# Substitutions in a minibinder against a Sneathiella DUF2383 protein

A phenylalanine sits among leucines and alanines on the helical face of the target, a DUF2383 domain-containing protein from Sneathiella. With a second phenylalanine nearby, it forms a greasy patch rimmed by charged and polar side chains.

Target sequence: MQKRTIKMLNGLVNRCEDARDFYTSAARQTKNEELRDIFRKMASTRESIIINLKTHANSLASELNDGGTLSGQASTIFKLLKAKVGDTDISLVKELEAAENRTLEDFQKALESNPPEATRSLIERQMRILTKTHNHMKYMKEKLKKAA

Starting 73-residue binder: SLSPRERRESRQLKRDLSAALDDFAARDGGRPTELVRLGRNVLPTLVGDPSNSGAIFLARYMVEVAREIKARQ

This is the structural model for those sequences.
Amino acid sequence: MQKRTIKMLNGLVNRCEDARDFYTSAARQTKNEELRDIFRKMASTRESIIINLKTHANSLASELNDGGTLSGQASTIFKLLKAKVGDTDISLVKELEAAENRTLEDFQKALESNPPEATRSLIERQMRILTKTHNHMKYMKEKLKKAA
Amino acid sequence: SLSPRERRESRQLKRDLSAALDDFAARDGGRPTELVRLGRNVLPTLVGDPSNSGAIFLARYMVEVAREIKARQ
């Protein structure tokens, strides 16, 4: 039970670490000040969730392993696509919003694995945060689509 | 183990990615660039695992950019 719970938490942390790094890279690449501020907020929110998940794993007398991250590949792809085509903000926001939906699905699957009550409560709290950020990205996606 | 739906989605994404990378390579005069090499050599294996949400995002983002550029032509 505890080993399975730690493995599940590690998977969720890895998803959030990728998202944090993607938002950080996106913030550095966009020329749109409103998007830059939002991406920085999204990255900061992901960092908080990562800390909460890791702190919970520590309370279970275990450290989460860093998964292989895609931060290097993401940075390379973002830079090269921007250099090649310039403004990719609408495509980027569309796919970041879709990725947040997949992250929510992963958190929902973690709840469906029937984790211990303390772990369930933690996951539910993080999902409320993720839902708010997802709604913000949905708003930005629609705003950008109307301005195009 | 992948479900039949997950296998279909993975294969479709790999095909879409391959097409997008071909479009990027054609725009560079046919010679593979760092972007094209990364997309061809690293992402296809990673997107085969649906739990690799980051790799799926990166592949989908490249596909969406390629489609958006093509739509502007």

In the starting design, binder F57 and L58, both on helix 3, met that phenylalanine, target F22. Binder helix 2 lay along target Q73 to L81, and helix 1 reached target L81 and K84. All structures and binding effects here were computed, not measured.

## 1. E34A and L58G

Binder E34, on helix 2, rested against target T76 and L80, while L58 touched target F22, L70, A74 and I77. The pair brought predicted binding down relative to the start. The binder docked differently, with A34 grazing target K54 and G58 grazing target N52. Glycine removes a hydrophobic side chain and weakens helices, making it the likelier cause.

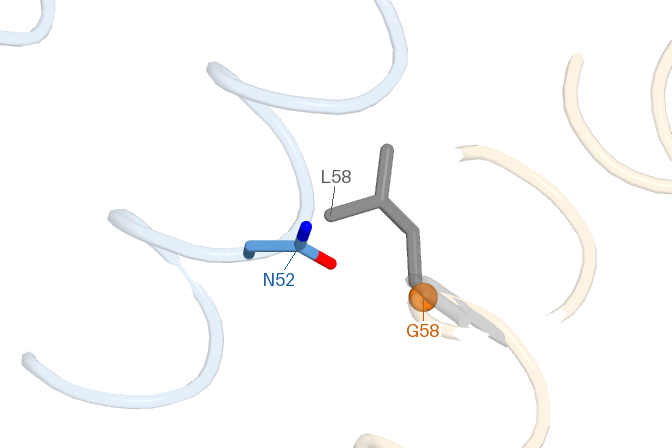
L58G near target N52, with the old binder laid onto the new pose (old side chain gray, new orange, target residues blue). Each close-up shows one of several predicted models, with close polar atoms joined by dashes; the text follows the consensus of the predictions, so the two can differ.

## 2. S53D and F57Y

On helix 3, binder S53 brushed target R15 and R102, and F57 nestled among target F22, F78, E95, L96 and A99. The computed outcome was a loss of binding. D53 formed a salt bridge with target R15 but sat near the like-charged D18. Y57 touched target A19, F22 and A99, leaving F78, E95 and L96. Its hydroxyl may have suited the nonpolar pocket poorly.

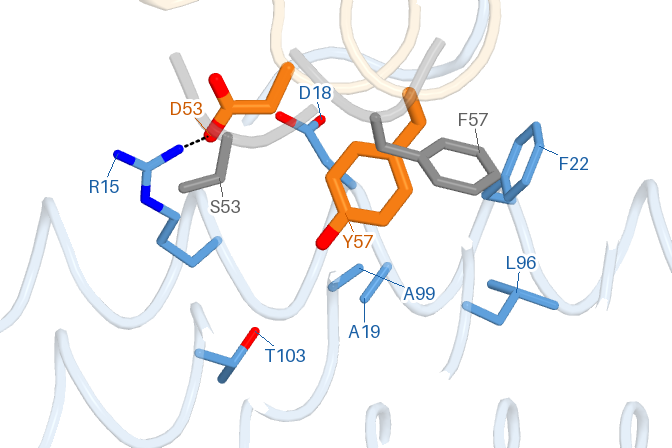
F57Y and S53D with target R15, D18, A19, F22, L96 and A99.

## 3. S51D and F57P

Binder S51, in a loop, had a backbone hydrogen bond with target R15, and F57 filled the pocket beside target F22. Predicted affinity fell sharply against the start, and no reliable complex emerged. Proline would both remove the aromatic ring and strain helix 3, though S51D may have contributed.

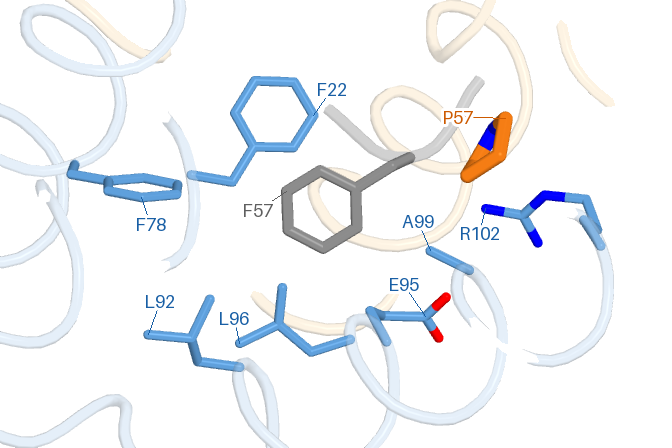
F57P laid onto the earlier pose, with target F22, F78 and L96.

## 4. L43T and F57Y

Binder L43, on helix 2, only skimmed target I77, whereas F57 pressed against target F22 and F78. Compared with the start, the variant produced much looser modelled binding, with no dependable pose. Tyrosine at 57 had now appeared in two losses, but threonine could also have unsettled helix 2.

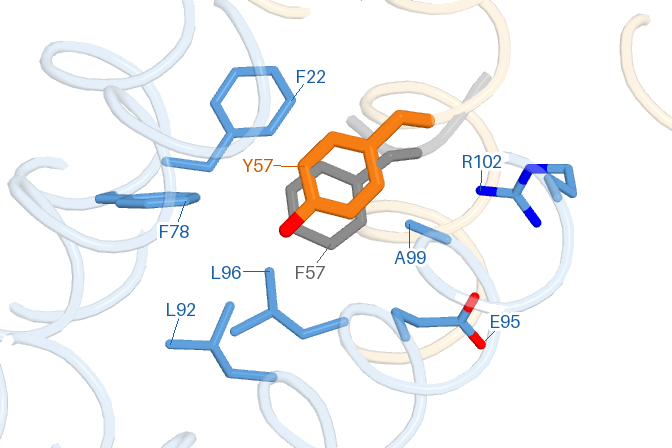
F57Y laid onto the earlier pose, with target F22, F78 and A99.

## 5. V47E and S51A

Binder V47, on helix 2, had no lasting target contact, and S51 had its backbone bond with target R15. These substitutions sent predicted binding far below the start. The binder could not be placed with confidence. The old contacts hardly explain this, so the cause may lie in the binder's own fold.

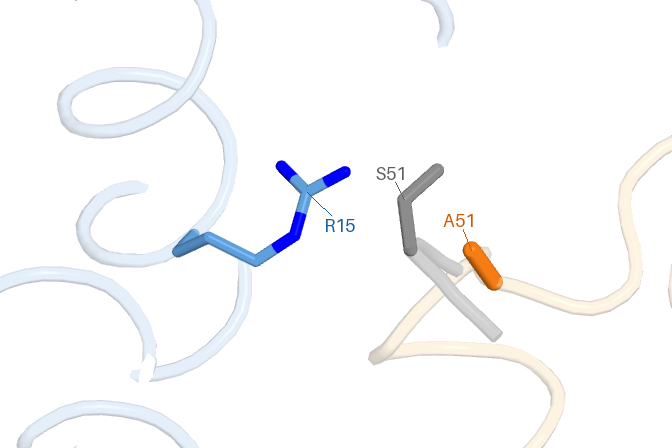
S51A laid onto the earlier pose, with target R15.

## 6. R60Y and R72S

On helix 3, binder R60 formed a salt bridge with target E95, close to target R102, while R72 grazed target D87. The outcome was a large predicted loss of binding, and the docking became uncertain. Losing the charge pair with E95 is a plausible reason, although both arginines went at once.

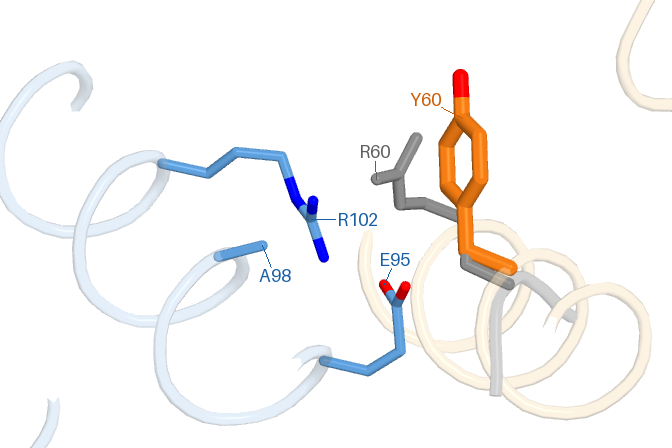
R60Y laid onto the earlier pose, with target E95, A98 and R102.

## 7. E64S and I69V

Binder E64, on helix 3, touched target S91 and paired with K94, but lay near the acidic E95. Further along, I69 touched target V85. Predicted affinity went up, making this the best design so far.

S64 hydrogen-bonded to target S91 and K94, V69 kept V85, and binder I56 reached target R102. Serine probably relieved repulsion from E95 while keeping polar contacts, though neither substitution was tested alone. Both were carried forward.

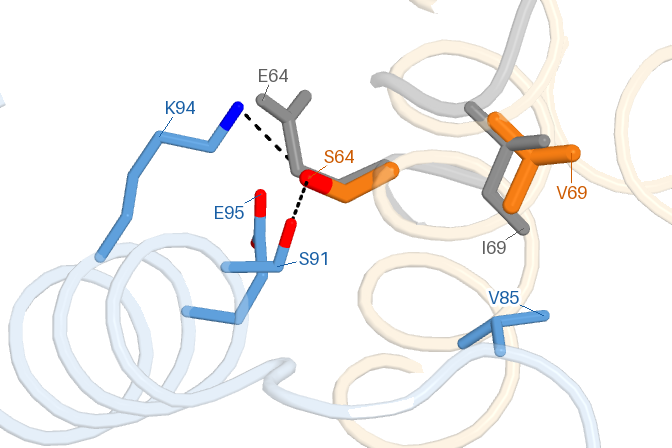
E64S and I69V with target V85, S91, K94 and E95.

## 8. L58F and R72A

Binder L58 lay against target F22, L70 and A74, and R72 now hydrogen-bonded to the target backbone at V85 and D87. Compared with the best design so far, the pair produced looser predicted binding. F58 added target I77 and F78, but binder L38 and M62 came off I77, and A72 held nothing. The ring may have crowded its neighbours, or the arginine's bonds may have mattered.

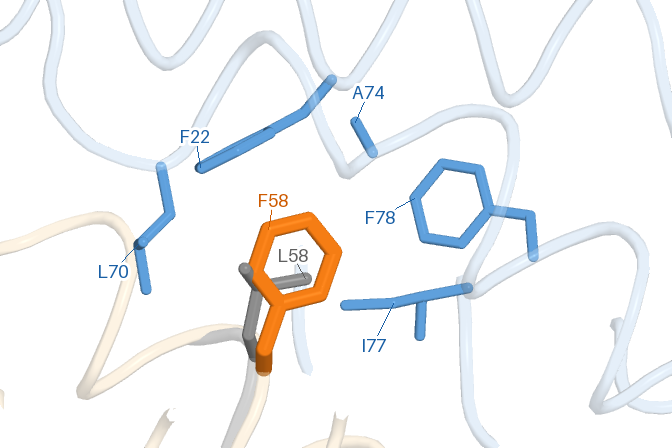
L58F with target F22, L70, A74, I77 and F78.

## 9. D28E and F57R

Binder D28, on helix 1, paired with target K84, while F57 sat among target F22, F78, L92, E95 and L96. The substitutions drove computed binding far down, leaving no trustworthy pose. D28E kept its charge, so the stronger suspect is arginine's charge in a largely hydrophobic pocket.

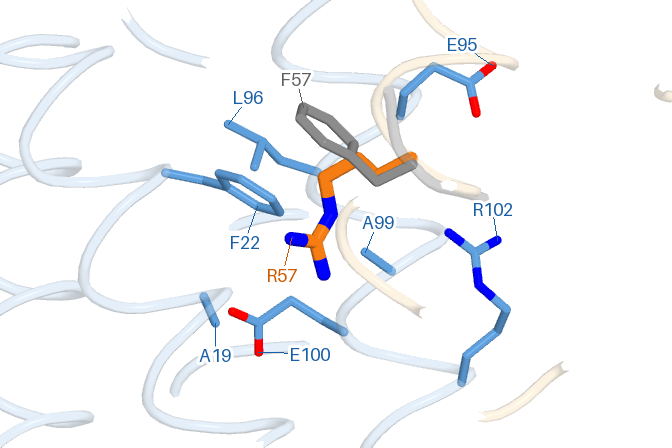
F57R laid onto the earlier pose, with target F22, E95, L96 and A99.

## 10. V42F and L58W

Binder V42, on helix 2, lightly touched target I77, and L58 met target F22, L70 and A74. The modelled outcome was a large loss of binding. Both new rings leaned on target I77, which binder L38 left, and W58 gained target F78 but lost F22. This was probably too much bulk for a snug seam.

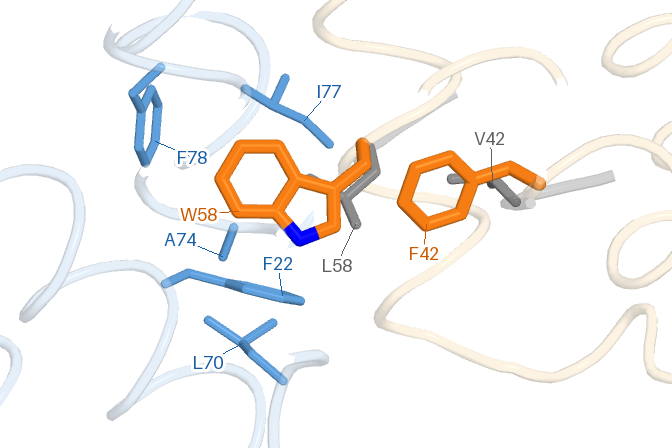
L58W and V42F with target F22, L70, A74, I77 and F78.

## 11. F24Y and P44A

Binder F24, on helix 1, contacted target L81 and K84, while P44, on helix 2, had no steady partner. Predicted affinity rose, and both substitutions joined the best design so far.

Y24 kept only L81, and A44 stayed off the target. Elsewhere, binder S53 and G54 gained hydrogen bonds to target D18. Contacts at the changed positions don't explain the gain, but removing a proline may have steadied helix 2.

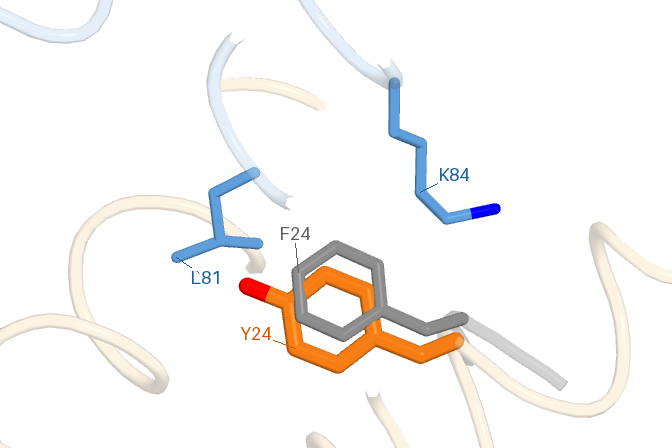
F24Y with target L81 and K84.

## 12. L17F and T45I

Neither binder L17, on helix 1, nor T45, on helix 2, touched the target consistently. Against the new best design, the variant produced equivalent predicted binding and was not kept. F17 still had no partner, and I45 reached target L70. Binder F57 lost target L92, which may have offset that addition.

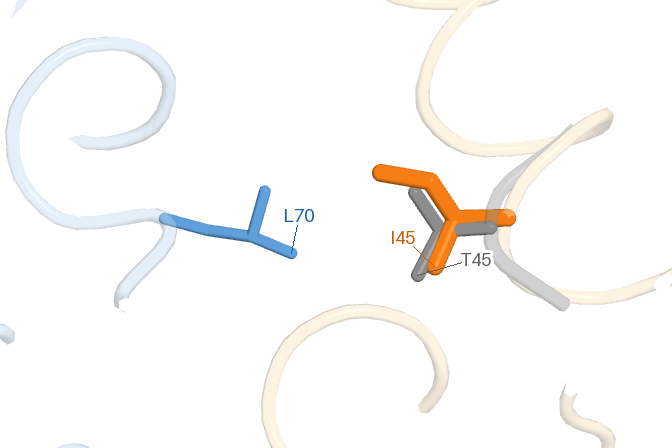
T45I with target L70.

## 13. E34Q and V65I

Binder E34 leaned on target L80, and V65, on helix 3, on target L81, V85 and T88. The pair left computed binding flat, so neither was retained. Q34 added target T76 and I65 kept valine's partners, while the binder's bonds to target D18 disappeared. Both positions seemed to tolerate conservative changes.

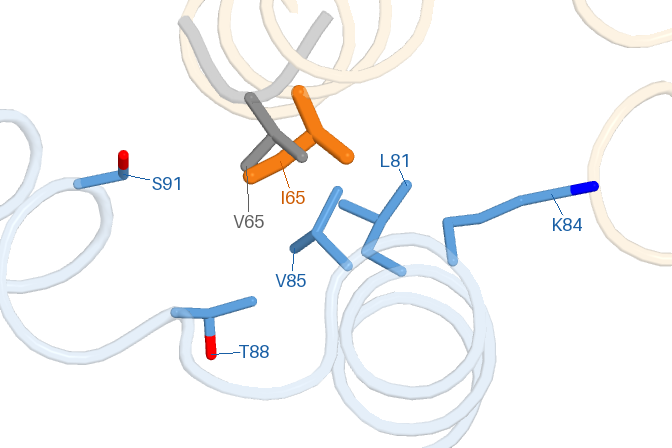
V65I with target L81, V85 and T88.

## 14. I56D and E68T

On helix 3, binder I56 rested on target R102, and E68 skimmed target S91. The outcome was no real change in predicted binding, and the variant was set aside. D56 formed a salt bridge with R102 and T68 hydrogen-bonded to S91, but binder R60 lost its bridge to target E95. The gains and losses perhaps cancelled.

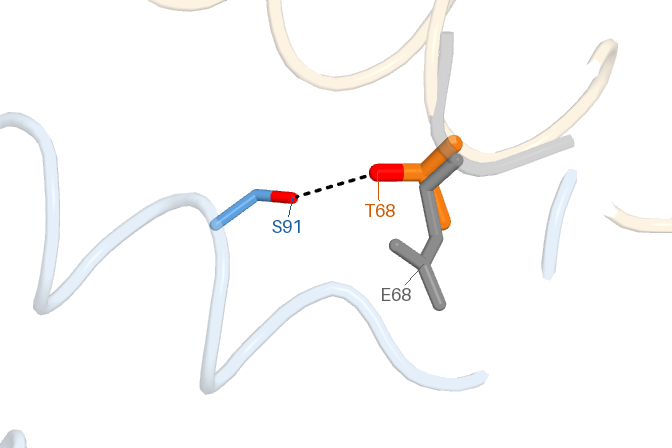
E68T with target S91.

## 15. G54H and S64H

Binder G54, early in helix 3, bonded through its backbone to target D18, and S64 bonded to target S91. Predicted affinity dropped steeply. H54 hydrogen-bonded to target D18 and the L70 backbone and pressed on F22, T69 and S71. H64 touched target S91 and K94 without serine's hydrogen bond. Despite the added contacts, one or both positions probably lacked room for histidine.

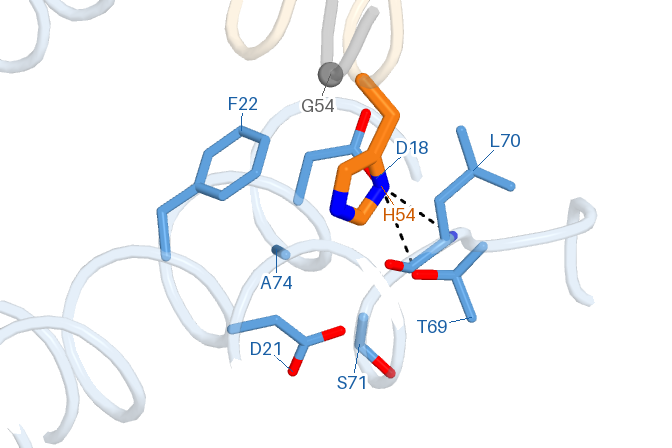
G54H with target D18, F22, T69, L70 and S71.

## 16. T45V and Y61R

Binder T45 had no stable contact. Y61, on helix 3, spanned target F78, L81, T88, S91, L92 and E95 and hydrogen-bonded to T88. Compared with the best design so far, the pair produced looser modelled binding.

V45 reached target T69 and L70. R61 bonded to target S91 but gave up F78, L81 and T88, and binder D28 lost its salt bridge. Arginine likely covered this nonpolar surface poorly.

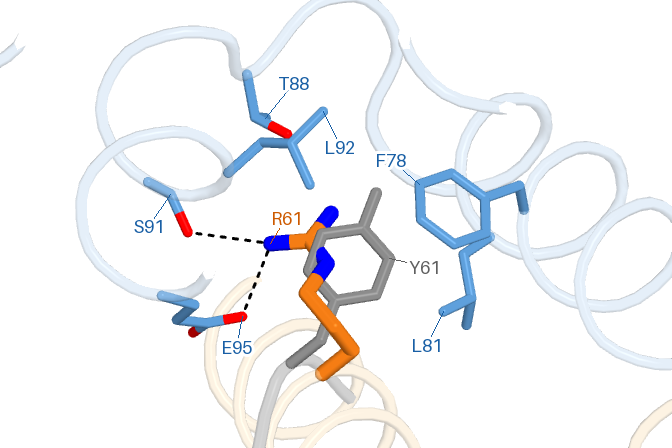
Y61R with target F78, L81, T88, S91, L92 and E95.

## 17. I56F and E68I

Binder I56 lay against target R102, with E68 just reaching target S91. Predicted binding stayed level with these substitutions, and neither was adopted. F56 kept R102, and I68 only brushed target I90 and S91. These rim positions apparently offered little for a hydrophobic group to bury.

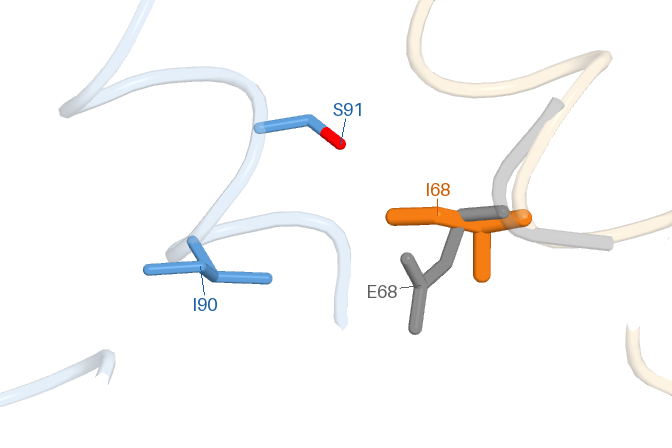
E68I with target I90 and S91.

## 18. N52D and V65L

Binder N52, in the loop, grazed target L70, and V65 touched target L81, V85 and T88. The computed outcome was essentially unchanged binding, so the best design so far stood. L65 added target S91. D52 hydrogen-bonded to target T69 but approached the like-charged D18, which lost its bonds to binder S53 and G54. The exchange may have been roughly even.

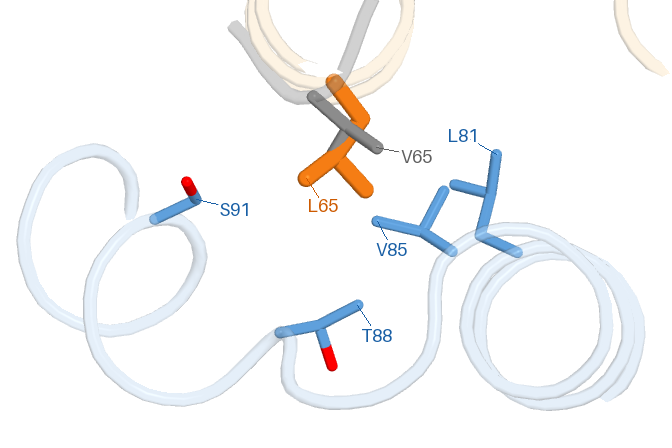
V65L with target L81, V85, T88 and S91.

## 19. E34P and Y61M

Binder E34 touched target L80, and Y61 covered the patch around target F78 and L92 while bonding to T88. Predicted affinity stayed about the same, and the variant was not kept. P34 scarcely reached L80, while M61 held target L81, S91, L92 and E95. Set beside Y61R, this suggests that nonpolar coverage mattered more than tyrosine's hydrogen bond.

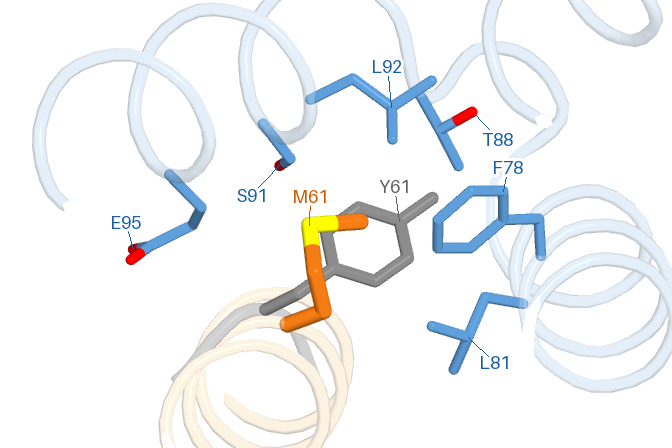
Y61M with target F78, L81, T88, S91, L92 and E95.

## What the predictions favor

The overall best was variant 11, carrying F24Y, P44A, E64S and I69V. It was predicted to bind far better than the start, with a confidently modelled interface.

Final sequence: SLSPRERRESRQLKRDLSAALDDYAARDGGRPTELVRLGRNVLATLVGDPSNSGAIFLARYMVSVAREVKARQ

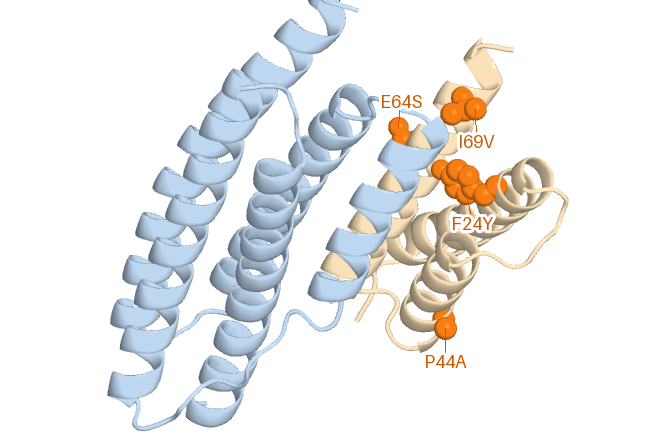
The final complex, with the target pale blue, the binder pale orange and the side chains at F24Y, P44A, E64S and I69V as orange spheres.

Because substitutions came in pairs, each positional preference is an inference. Binder helix 3 carried most of the interface. There the predictions favor phenylalanine at 57 against target F22, F78 and L96, leucine at 58 against target L70 and A74, and a large, mostly nonpolar residue such as tyrosine or methionine at 61. Valine, isoleucine and leucine all served at 65. Binder Y24, L35, L38 and M62 extended the hydrophobic cover over target I77, L80 and L81.

Around that core, the favored design kept binder R60 opposite target E95 and binder D28 opposite target K84, with glycine at 54 and a small, neutral, polar residue at 64. Binder positions 34, 45, 56 and 68 accepted varied side chains without a predicted gain.

The predictions argue against tyrosine, arginine or proline at binder position 57, glycine or aromatic bulk at 58, arginine at 61, and histidines at 54 and 64 together. Larger side chains often added contacts without improving expected binding, so this surface appears to reward a close fit more than extra bulk.